# A nanobody against a bacterial helix-turn-helix domain

A leucine near the end of a short helix lay in the middle of the site, with other hydrophobic residues on one side and an acidic glutamate next door. It belonged to the target, a bacterial HTH cro/C1-type domain-containing protein, and the binder facing it was a nanobody. All structures and effects on binding described here were computed, not measured, and may be mistaken.

Target sequence: MHLKKIIQLVKDRRESLQVTQEALAELSGVGLRTLKQFESGKGNPTLSTVQHIADALGMEVTLTIKDLRTDQ

Starting nanobody: QVKLEESGGGLVQAGGSLRLSCAASERISSNYPPAWFRQAPGAEREFVAVIMGSRDRTYYADSVKGRFTISRDNAKVTVYLQMNNLKREDTAVYFCAVNVGGAPFIRAEFVDYWGQGTQVTVSS

Backbone model:
Amino acid sequence: MHLKKIIQLVKDRRESLQVTQEALAELSGVGLRTLKQFESGKGNPTLSTVQHIADALGMEVTLTIKDLRTDQ
Amino acid sequence: QVKLEESGGGLVQAGGSLRLSCAASERISSNYPPAWFRQAPGAEREFVAVIMGSRDRTYYADSVKGRFTISRDNAKVTVYLQMNNLKREDTAVYFCAVNVGGAPFIRAEFVDYWGQGTQVTVSS
């Protein structure tokens, strides 16, 4: 999954829950500036940072094996 | 099924303290963040505090920051609200709340399960 897509999913989830960036920073333990940079696409977040943000939103970061059988 | 039961409410003088407890019928995991809400007479239910994640991160309404502390026991079965320096404005029915989807919820419409409520009355 491209980082841009991950950012959009996180932002959409936060907004749908009507959680402010300030609240998310406190709940995730990620600094407010880092969170703002993440959501703006300006940061280079570590996987740990993404996992902390996702966890605070009731989301999970996972990997899936590609299914090469489904092209038709 | 999640069933929630609050206790610890009562009458207390302004400046005093109370500790509320909420017992769940099943273990509240790090993915089922418990919260406290309150409802003053004639008002809608308002957010007070939430604790979530494996690191027990917390968030508080501005009106209670520095005075209230949400916590939970090591088994994550019981959630607490320590209320210090109580004010008349804190008079309300206090509700324990859970969202089983694991989302943080600062808004009452996202709550899946409510407790019955416990009355806190602060006299001057």

Residues are numbered sequentially along each chain, without an antibody numbering scheme. Each trial mutated the parent sequence, meaning the top-scoring design at that point, and was compared with it.

## CDR3 and CDR2 around the target's Leu27

In the first trial, P104A in CDR3 increased predicted affinity. The binder's proline had rested against the target's Leu17, Leu27, Ala56 and Leu57. Alanine retained only the Leu27 packing, but formed a backbone-to-backbone hydrogen bond with Ala56. Proline lacks the amide hydrogen that other residues can donate, so freeing this backbone probably outweighed the lost hydrophobic contact. The mutation was carried forward.

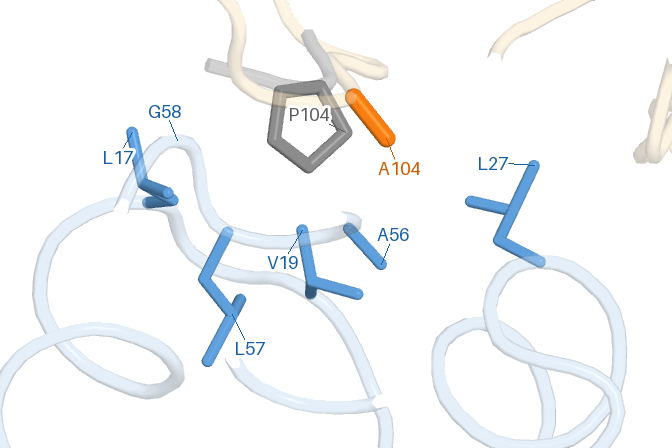
P104A near the target's Leu27 and Ala56, with the old side chain in gray, the new one in orange and target residues in blue. Only one of the repeated predictions is pictured each time, with dashes for its possible hydrogen bonds; the description keeps to bonds found in a majority of the models.

R55E with Y59K, both in CDR2, scored far below the parent sequence. The binder's Arg55 had hydrogen-bonded to the backbone of the target's Ser28 and leaned on His52, while its Tyr59 had covered the target's Ala23, Glu26 and Leu27. The variant could not be placed reliably. Either reversing a charge or removing a broad aromatic surface might have been responsible.

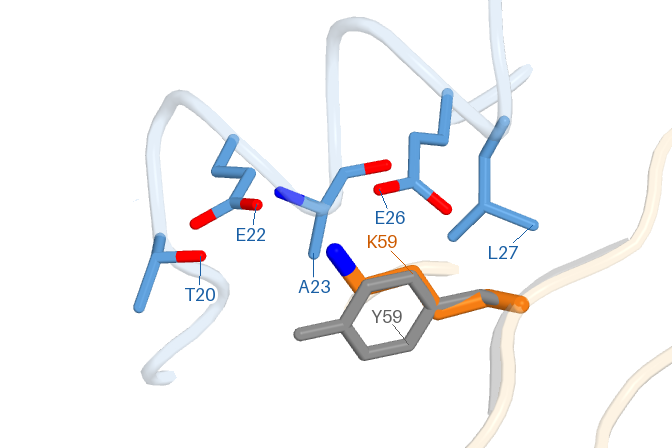
Y59K near the target's Ala23, Glu26 and Leu27, with the variant overlaid on the earlier pose.

G53S left predicted affinity essentially unchanged. This CDR2 glycine had only grazed the target's Asp55, and serine made no consistent contact. The added hydroxyl apparently found no partner, and glycine stayed.

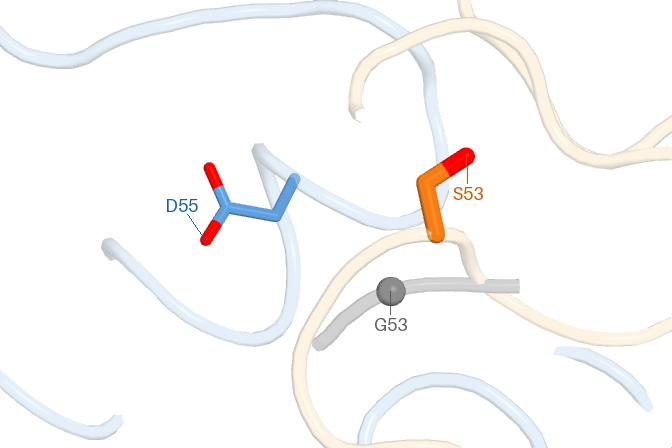
G53S beside the target's Asp55.

## The loops facing the target's Ala56 and Leu57

Combining A103M and A104V in CDR3 gave a poorer predicted binder. The binder's Ala103 had touched the target's Leu57, whereas methionine reached Leu17 instead. Val104 preserved the Leu27 contact and the backbone bond to the target's Ala56, and also nestled against that alanine. These contacts did not clearly explain the decline.

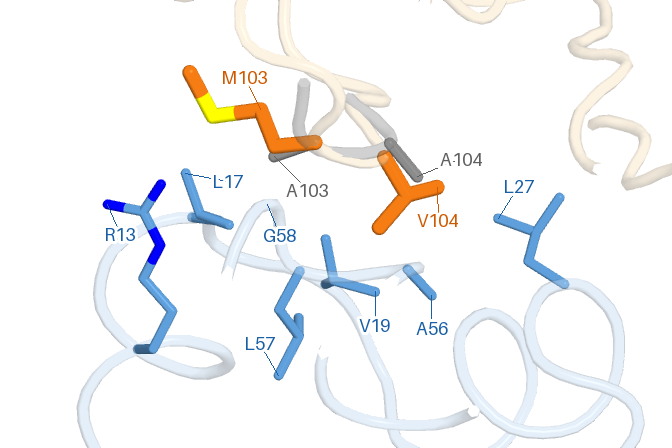
A103M and A104V among the target's Leu17, Leu27, Ala56 and Leu57.

Predicted affinity decreased with R55N and G102T. The binder's shorter Asn55 bonded to the backbone of the target's Leu27, giving up arginine's contacts with Ser28 and His52. CDR3 position 102 remained peripheral, with threonine just brushing the target's Gly58. The binder's Ala104 also lost its Leu27 contact and its backbone bond to Ala56, suggesting that one or both mutations had displaced CDR3.

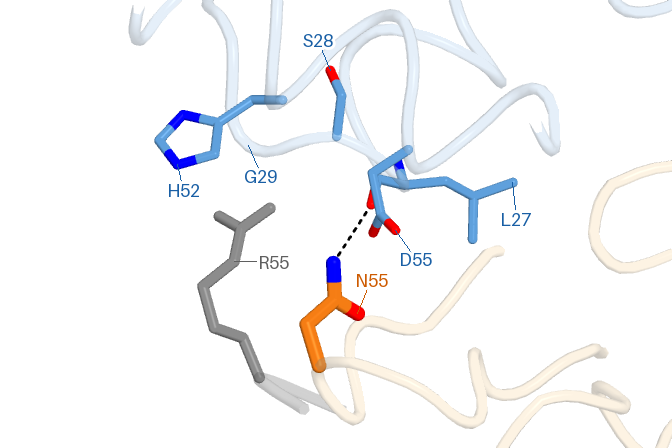
R55N near the target's Leu27, Ser28 and His52.

G102T paired with A103I was greatly inferior by the score, and no dependable binding geometry emerged. The binder's Gly102 had skimmed the target's Asp55 and Gly58, and its Ala103 had met Leu57. Threonine and isoleucine both branch close to the backbone, so placing them side by side may have restricted the loop's shape.

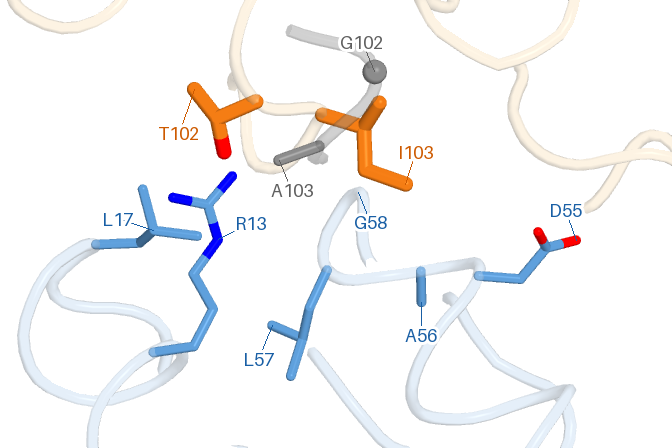
G102T and A103I near the target's Asp55, Leu57 and Gly58.

A103Y together with R107T produced a better predicted binder. Where alanine had reached only the target's Leu57, the binder's Tyr103 spanned Leu17 and Leu57, a plausible fit for a broad ring. Thr107 gave up arginine's hydrogen bond and packing with the target's Gln18, but the binder's Glu109 now bonded to that glutamine, and its Ile106 gained contact with the target's Ala23. Meanwhile, the binder's Arg55 and Ala104 stopped packing against His52 and Leu27, respectively. Both mutations entered the parent sequence, their separate contributions unresolved.

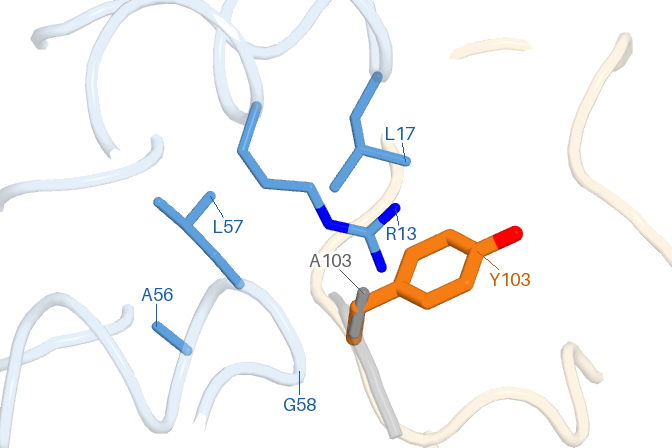
A103Y beside the target's Leu17 and Leu57.

## CDR2 along the target's Glu26, and CDR3 beside its Leu17

On its own, Y59M sharply decreased predicted affinity. The binder's tyrosine had lain across the target's Ala23, Glu26 and Leu27, and with methionine the complex could not be modelled with confidence. Hydrophobicity alone seemed insufficient: a flat, rigid ring probably covered this helix better than a flexible chain could.

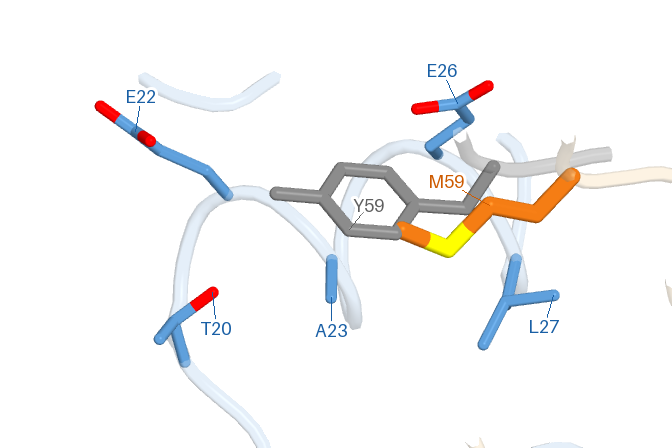
Y59M facing the target's Ala23, Glu26 and Leu27.

The trial of T58P with G102L scored far below the parent sequence and yielded no trustworthy pose. Neither original residue had made much contact, the binder's Thr58 lying near the target's Glu26 and Leu27, and its Gly102 near Asp55 and Gly58. The cost may therefore have come from conformation, with proline distorting CDR2 or leucine crowding CDR3.

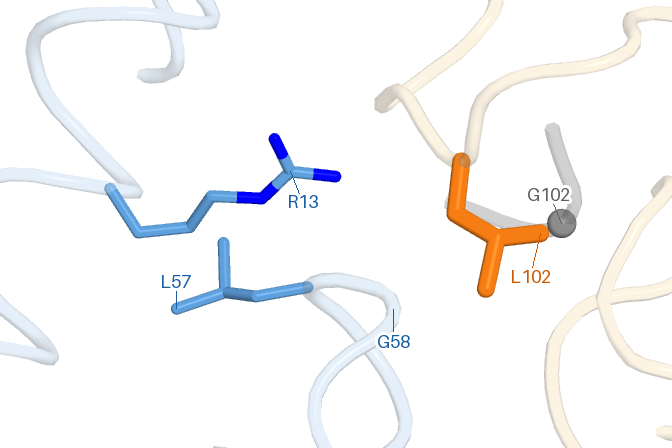
G102L near the target's Arg13, Leu57 and Gly58.

A104G made a much poorer predicted binder. Glycine kept the backbone bond to the target's Ala56, yet the binder's Val50 lost contact with the target's Leu27, and its Ile106 with Ala23. Alanine's methyl group probably helped hold CDR3 in shape. Together with the first trial, this suggested that the position needed a free backbone amide without glycine's flexibility.

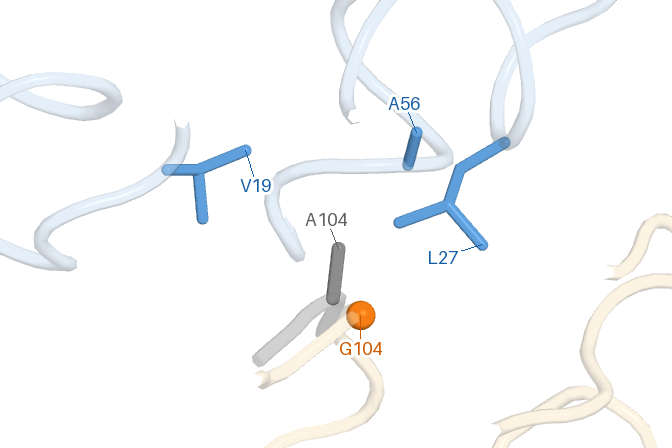
A104G near the target's Val19, Leu27 and Ala56.

With Y103N and F105W, predicted affinity fell steeply, and the nanobody's placement became uncertain. Its Tyr103 had bridged the target's Leu17 and Leu57, while its Phe105 had only brushed Val19. Small, polar asparagine would be a poor cover for leucines, although the bulkier tryptophan could also have disturbed the loop.

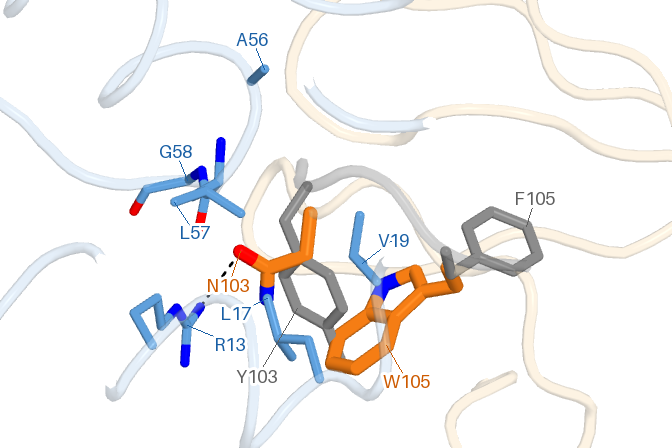
Y103N and F105W near the target's Leu17, Val19 and Leu57.

Y103L alone was also far inferior by the score. The binder's leucine met the target's Leu17 but no longer Leu57. Its Val50 and Ile106 lost their respective contacts with Leu27 and Ala23, although its Arg55 regained the target's His52. This trial isolated the value of tyrosine, whose reach across the leucines seemed to help seat the rest of the interface.

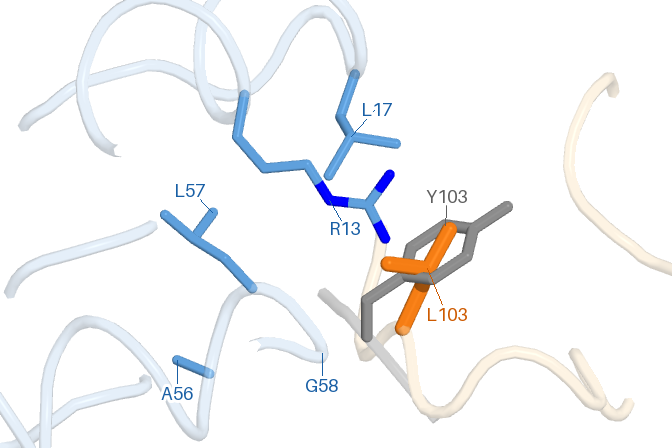
Y103L beside the target's Leu17 and Leu57.

Y103P combined with I106M scored well below the parent sequence, a large drop. Besides removing the binder's aromatic ring, it replaced Ile106, which had fitted against the target's Val19 and Ala23. No reliable pose remained to show new contacts, and either a constrained backbone or altered hydrophobic packing could have mattered.

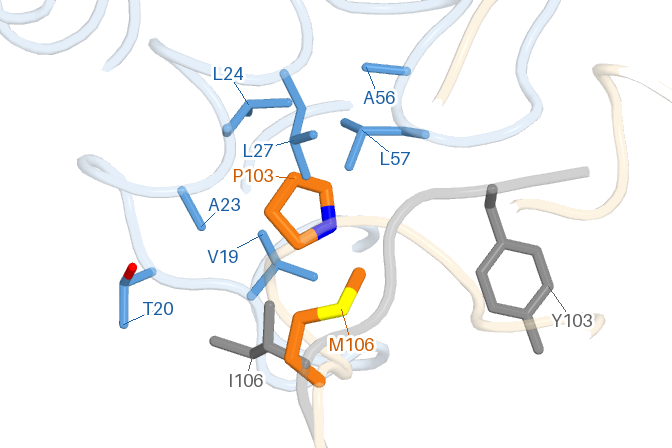
Y103P and I106M near the target's Val19, Ala23 and Leu57, with the variant overlaid on the earlier pose.

## The polar rim and its hydrophobic neighbors

R57P in CDR2 decreased predicted affinity. Proline still touched the target's Leu27 but could not reproduce arginine's hydrogen bond to the Glu26 backbone. The binder's Arg55 gained contact with the target's His52, and its Tyr59 with Glu22, but its Asp62 also came close to that glutamate. The missing bond and the neighboring negative charges probably outweighed the extra packing.

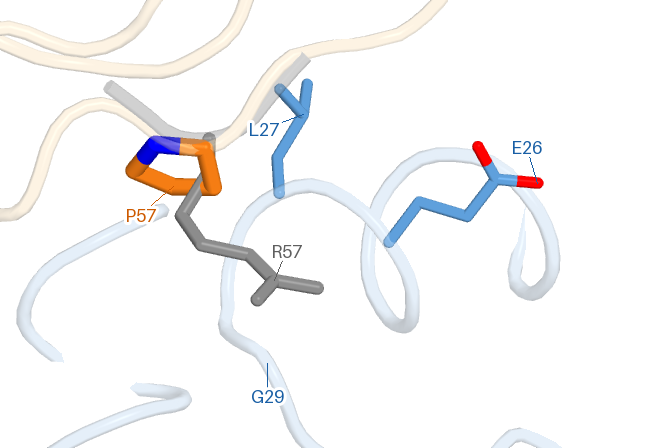
R57P beside the target's Glu26, Leu27 and Gly29.

Y103F with I106M was a poorer predicted binder, despite conservative chemistry. The binder's Phe103 still spanned the target's Leu17 and Leu57, and its Met106 still met Val19 and Ala23. The unchanged partners left the loss unexplained, and it could not be assigned to either the missing hydroxyl or the more flexible methionine.

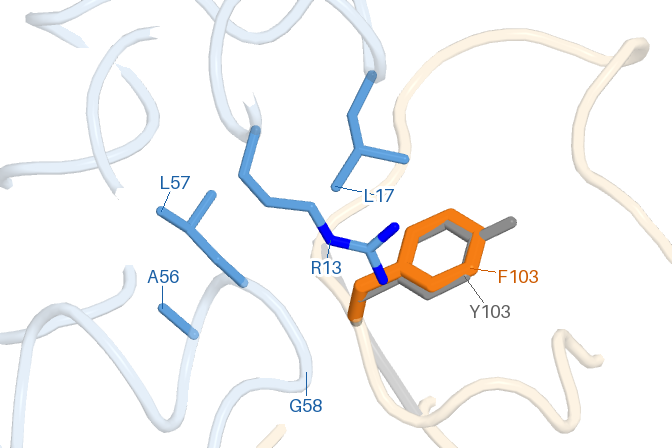
Y103F beside the target's Leu17 and Leu57.

Predicted affinity increased when P34L in CDR1 accompanied F110H in CDR3. The binder's Phe110 had rested against the target's Leu17 and Gln18. Histidine maintained the leucine contact and hydrogen-bonded to Gln18, as might suit a polar ring at the border of a hydrophobic patch. The binder's Thr107 also bonded to Gln18, and its Arg55 returned to the target's His52. Position 34 had no consistent target contact before or after, but an indirect effect remained possible. Both mutations were carried forward.

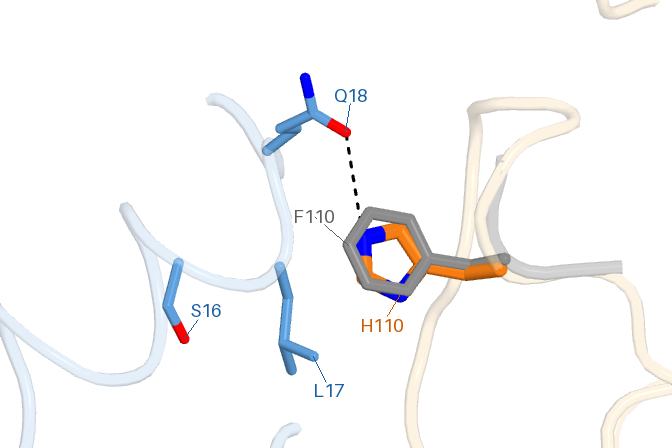
F110H near the target's Ser16, Leu17 and Gln18.

Y59H and T107D together scored below the new parent sequence. The binder's His59 stayed against the target's Ala23 and Leu27 and exchanged packing with Glu26 for a hydrogen bond. Asp107 lost threonine's bond to the target's Gln18, only grazing it and Leu17. The smaller ring, the lost bond or the added charge could each have contributed.

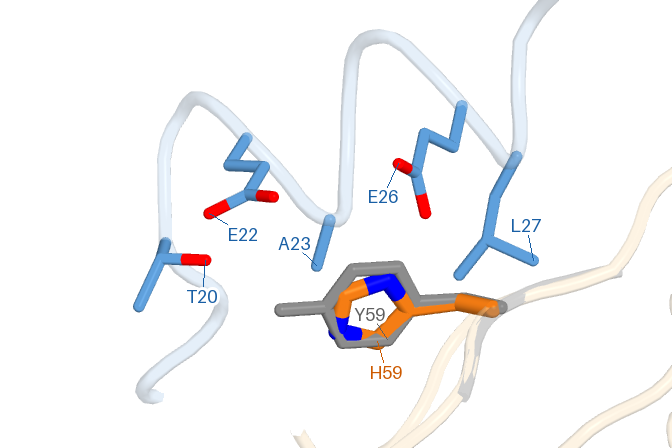
Y59H facing the target's Ala23, Glu26 and Leu27.

R57I with Y103P proved greatly inferior by the score. The binder's Ile57 kept contact with the target's Leu27 but lost Gly29 and the bond to the Glu26 backbone. Pro103 still touched the target's Leu17 and Leu57, and the binder's Ala104 regained Leu27. However, its Val50 and Ile106 lost their packing against Leu27 and Ala23, and its Thr107 lost the Gln18 bond. Merely touching the leucines was apparently not enough.

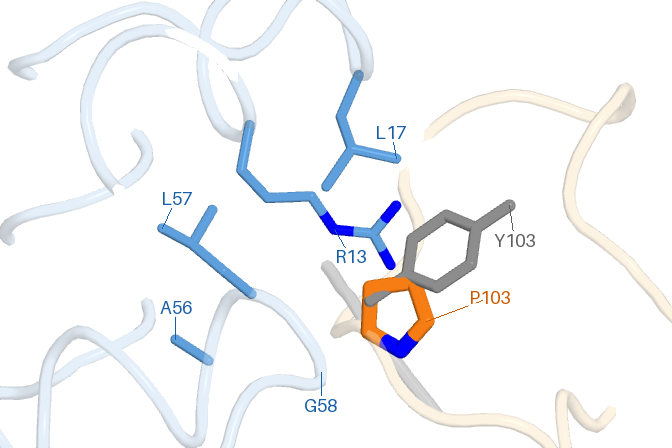
Y103P beside the target's Leu17 and Leu57.

R57K with Y59P caused a large decrease in predicted affinity and left the binding arrangement unresolved. The binder's Arg57 and Tyr59 had both engaged the target's Glu26 and Leu27. Lysine conserved the charge but not arginine's hydrogen-bonding geometry, while proline removed the aromatic surface and may have distorted the backbone.

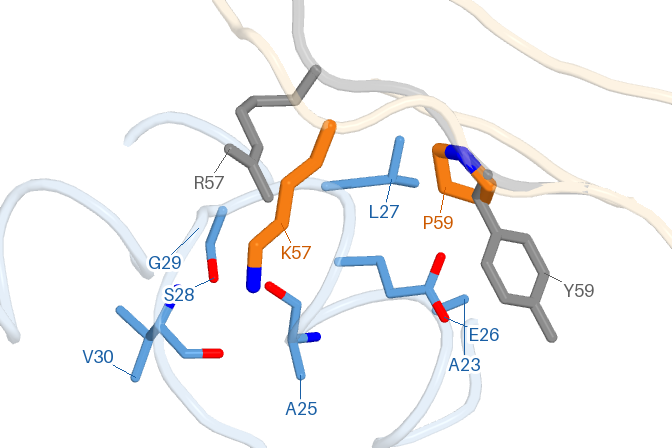
R57K and Y59P near the target's Ala23, Glu26 and Leu27, with the variant overlaid on the earlier pose.

## The interface as a whole

The best design overall carried P34L, A103Y, P104A, R107T and F110H. It scored far above the starting nanobody, and its interface was predicted with confidence.

Final nanobody: QVKLEESGGGLVQAGGSLRLSCAASERISSNYPLAWFRQAPGAEREFVAVIMGSRDRTYYADSVKGRFTISRDNAKVTVYLQMNNLKREDTAVYFCAVNVGGYAFITAEHVDYWGQGTQVTVSS

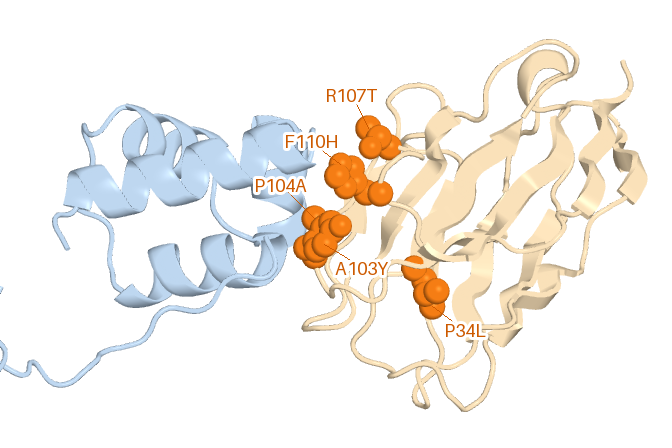
The final complex, with the target in pale blue, the binder in pale orange and side chains differing from the start as orange spheres.

The predictions favored covering the target's hydrophobic patch with side chains of particular shapes. On the binder, that meant tyrosine at 103 across the target's Leu17 and Leu57, and tyrosine at 59 over its Ala23, Glu26 and Leu27. The binder's Val50 and Met52 added packing against Leu27, and its Ile106 against Val19 and Ala23. At binder position 104, alanine was preferred, being small and able to bond to the backbone of the target's Ala56.

Around the rim, the models favored polar partners. The binder's Arg55 and Arg57 bonded to the target's backbone at Ser28 and Glu26, its Ser54 bonded to Asp55, and its framework Lys65 formed a salt bridge with Glu26. The binder's Thr107 and His110 served the target's Gln18, although neither was tested alone.

The predictions argued against nonaromatic replacements for either tyrosine, glycine or proline at binder position 104, and proline at 57. Replacing the binder's Gly102 or Arg55 also looked unfavorable, though only in paired mutations. Above all, they favored mutations that left the neighboring loop contacts well seated.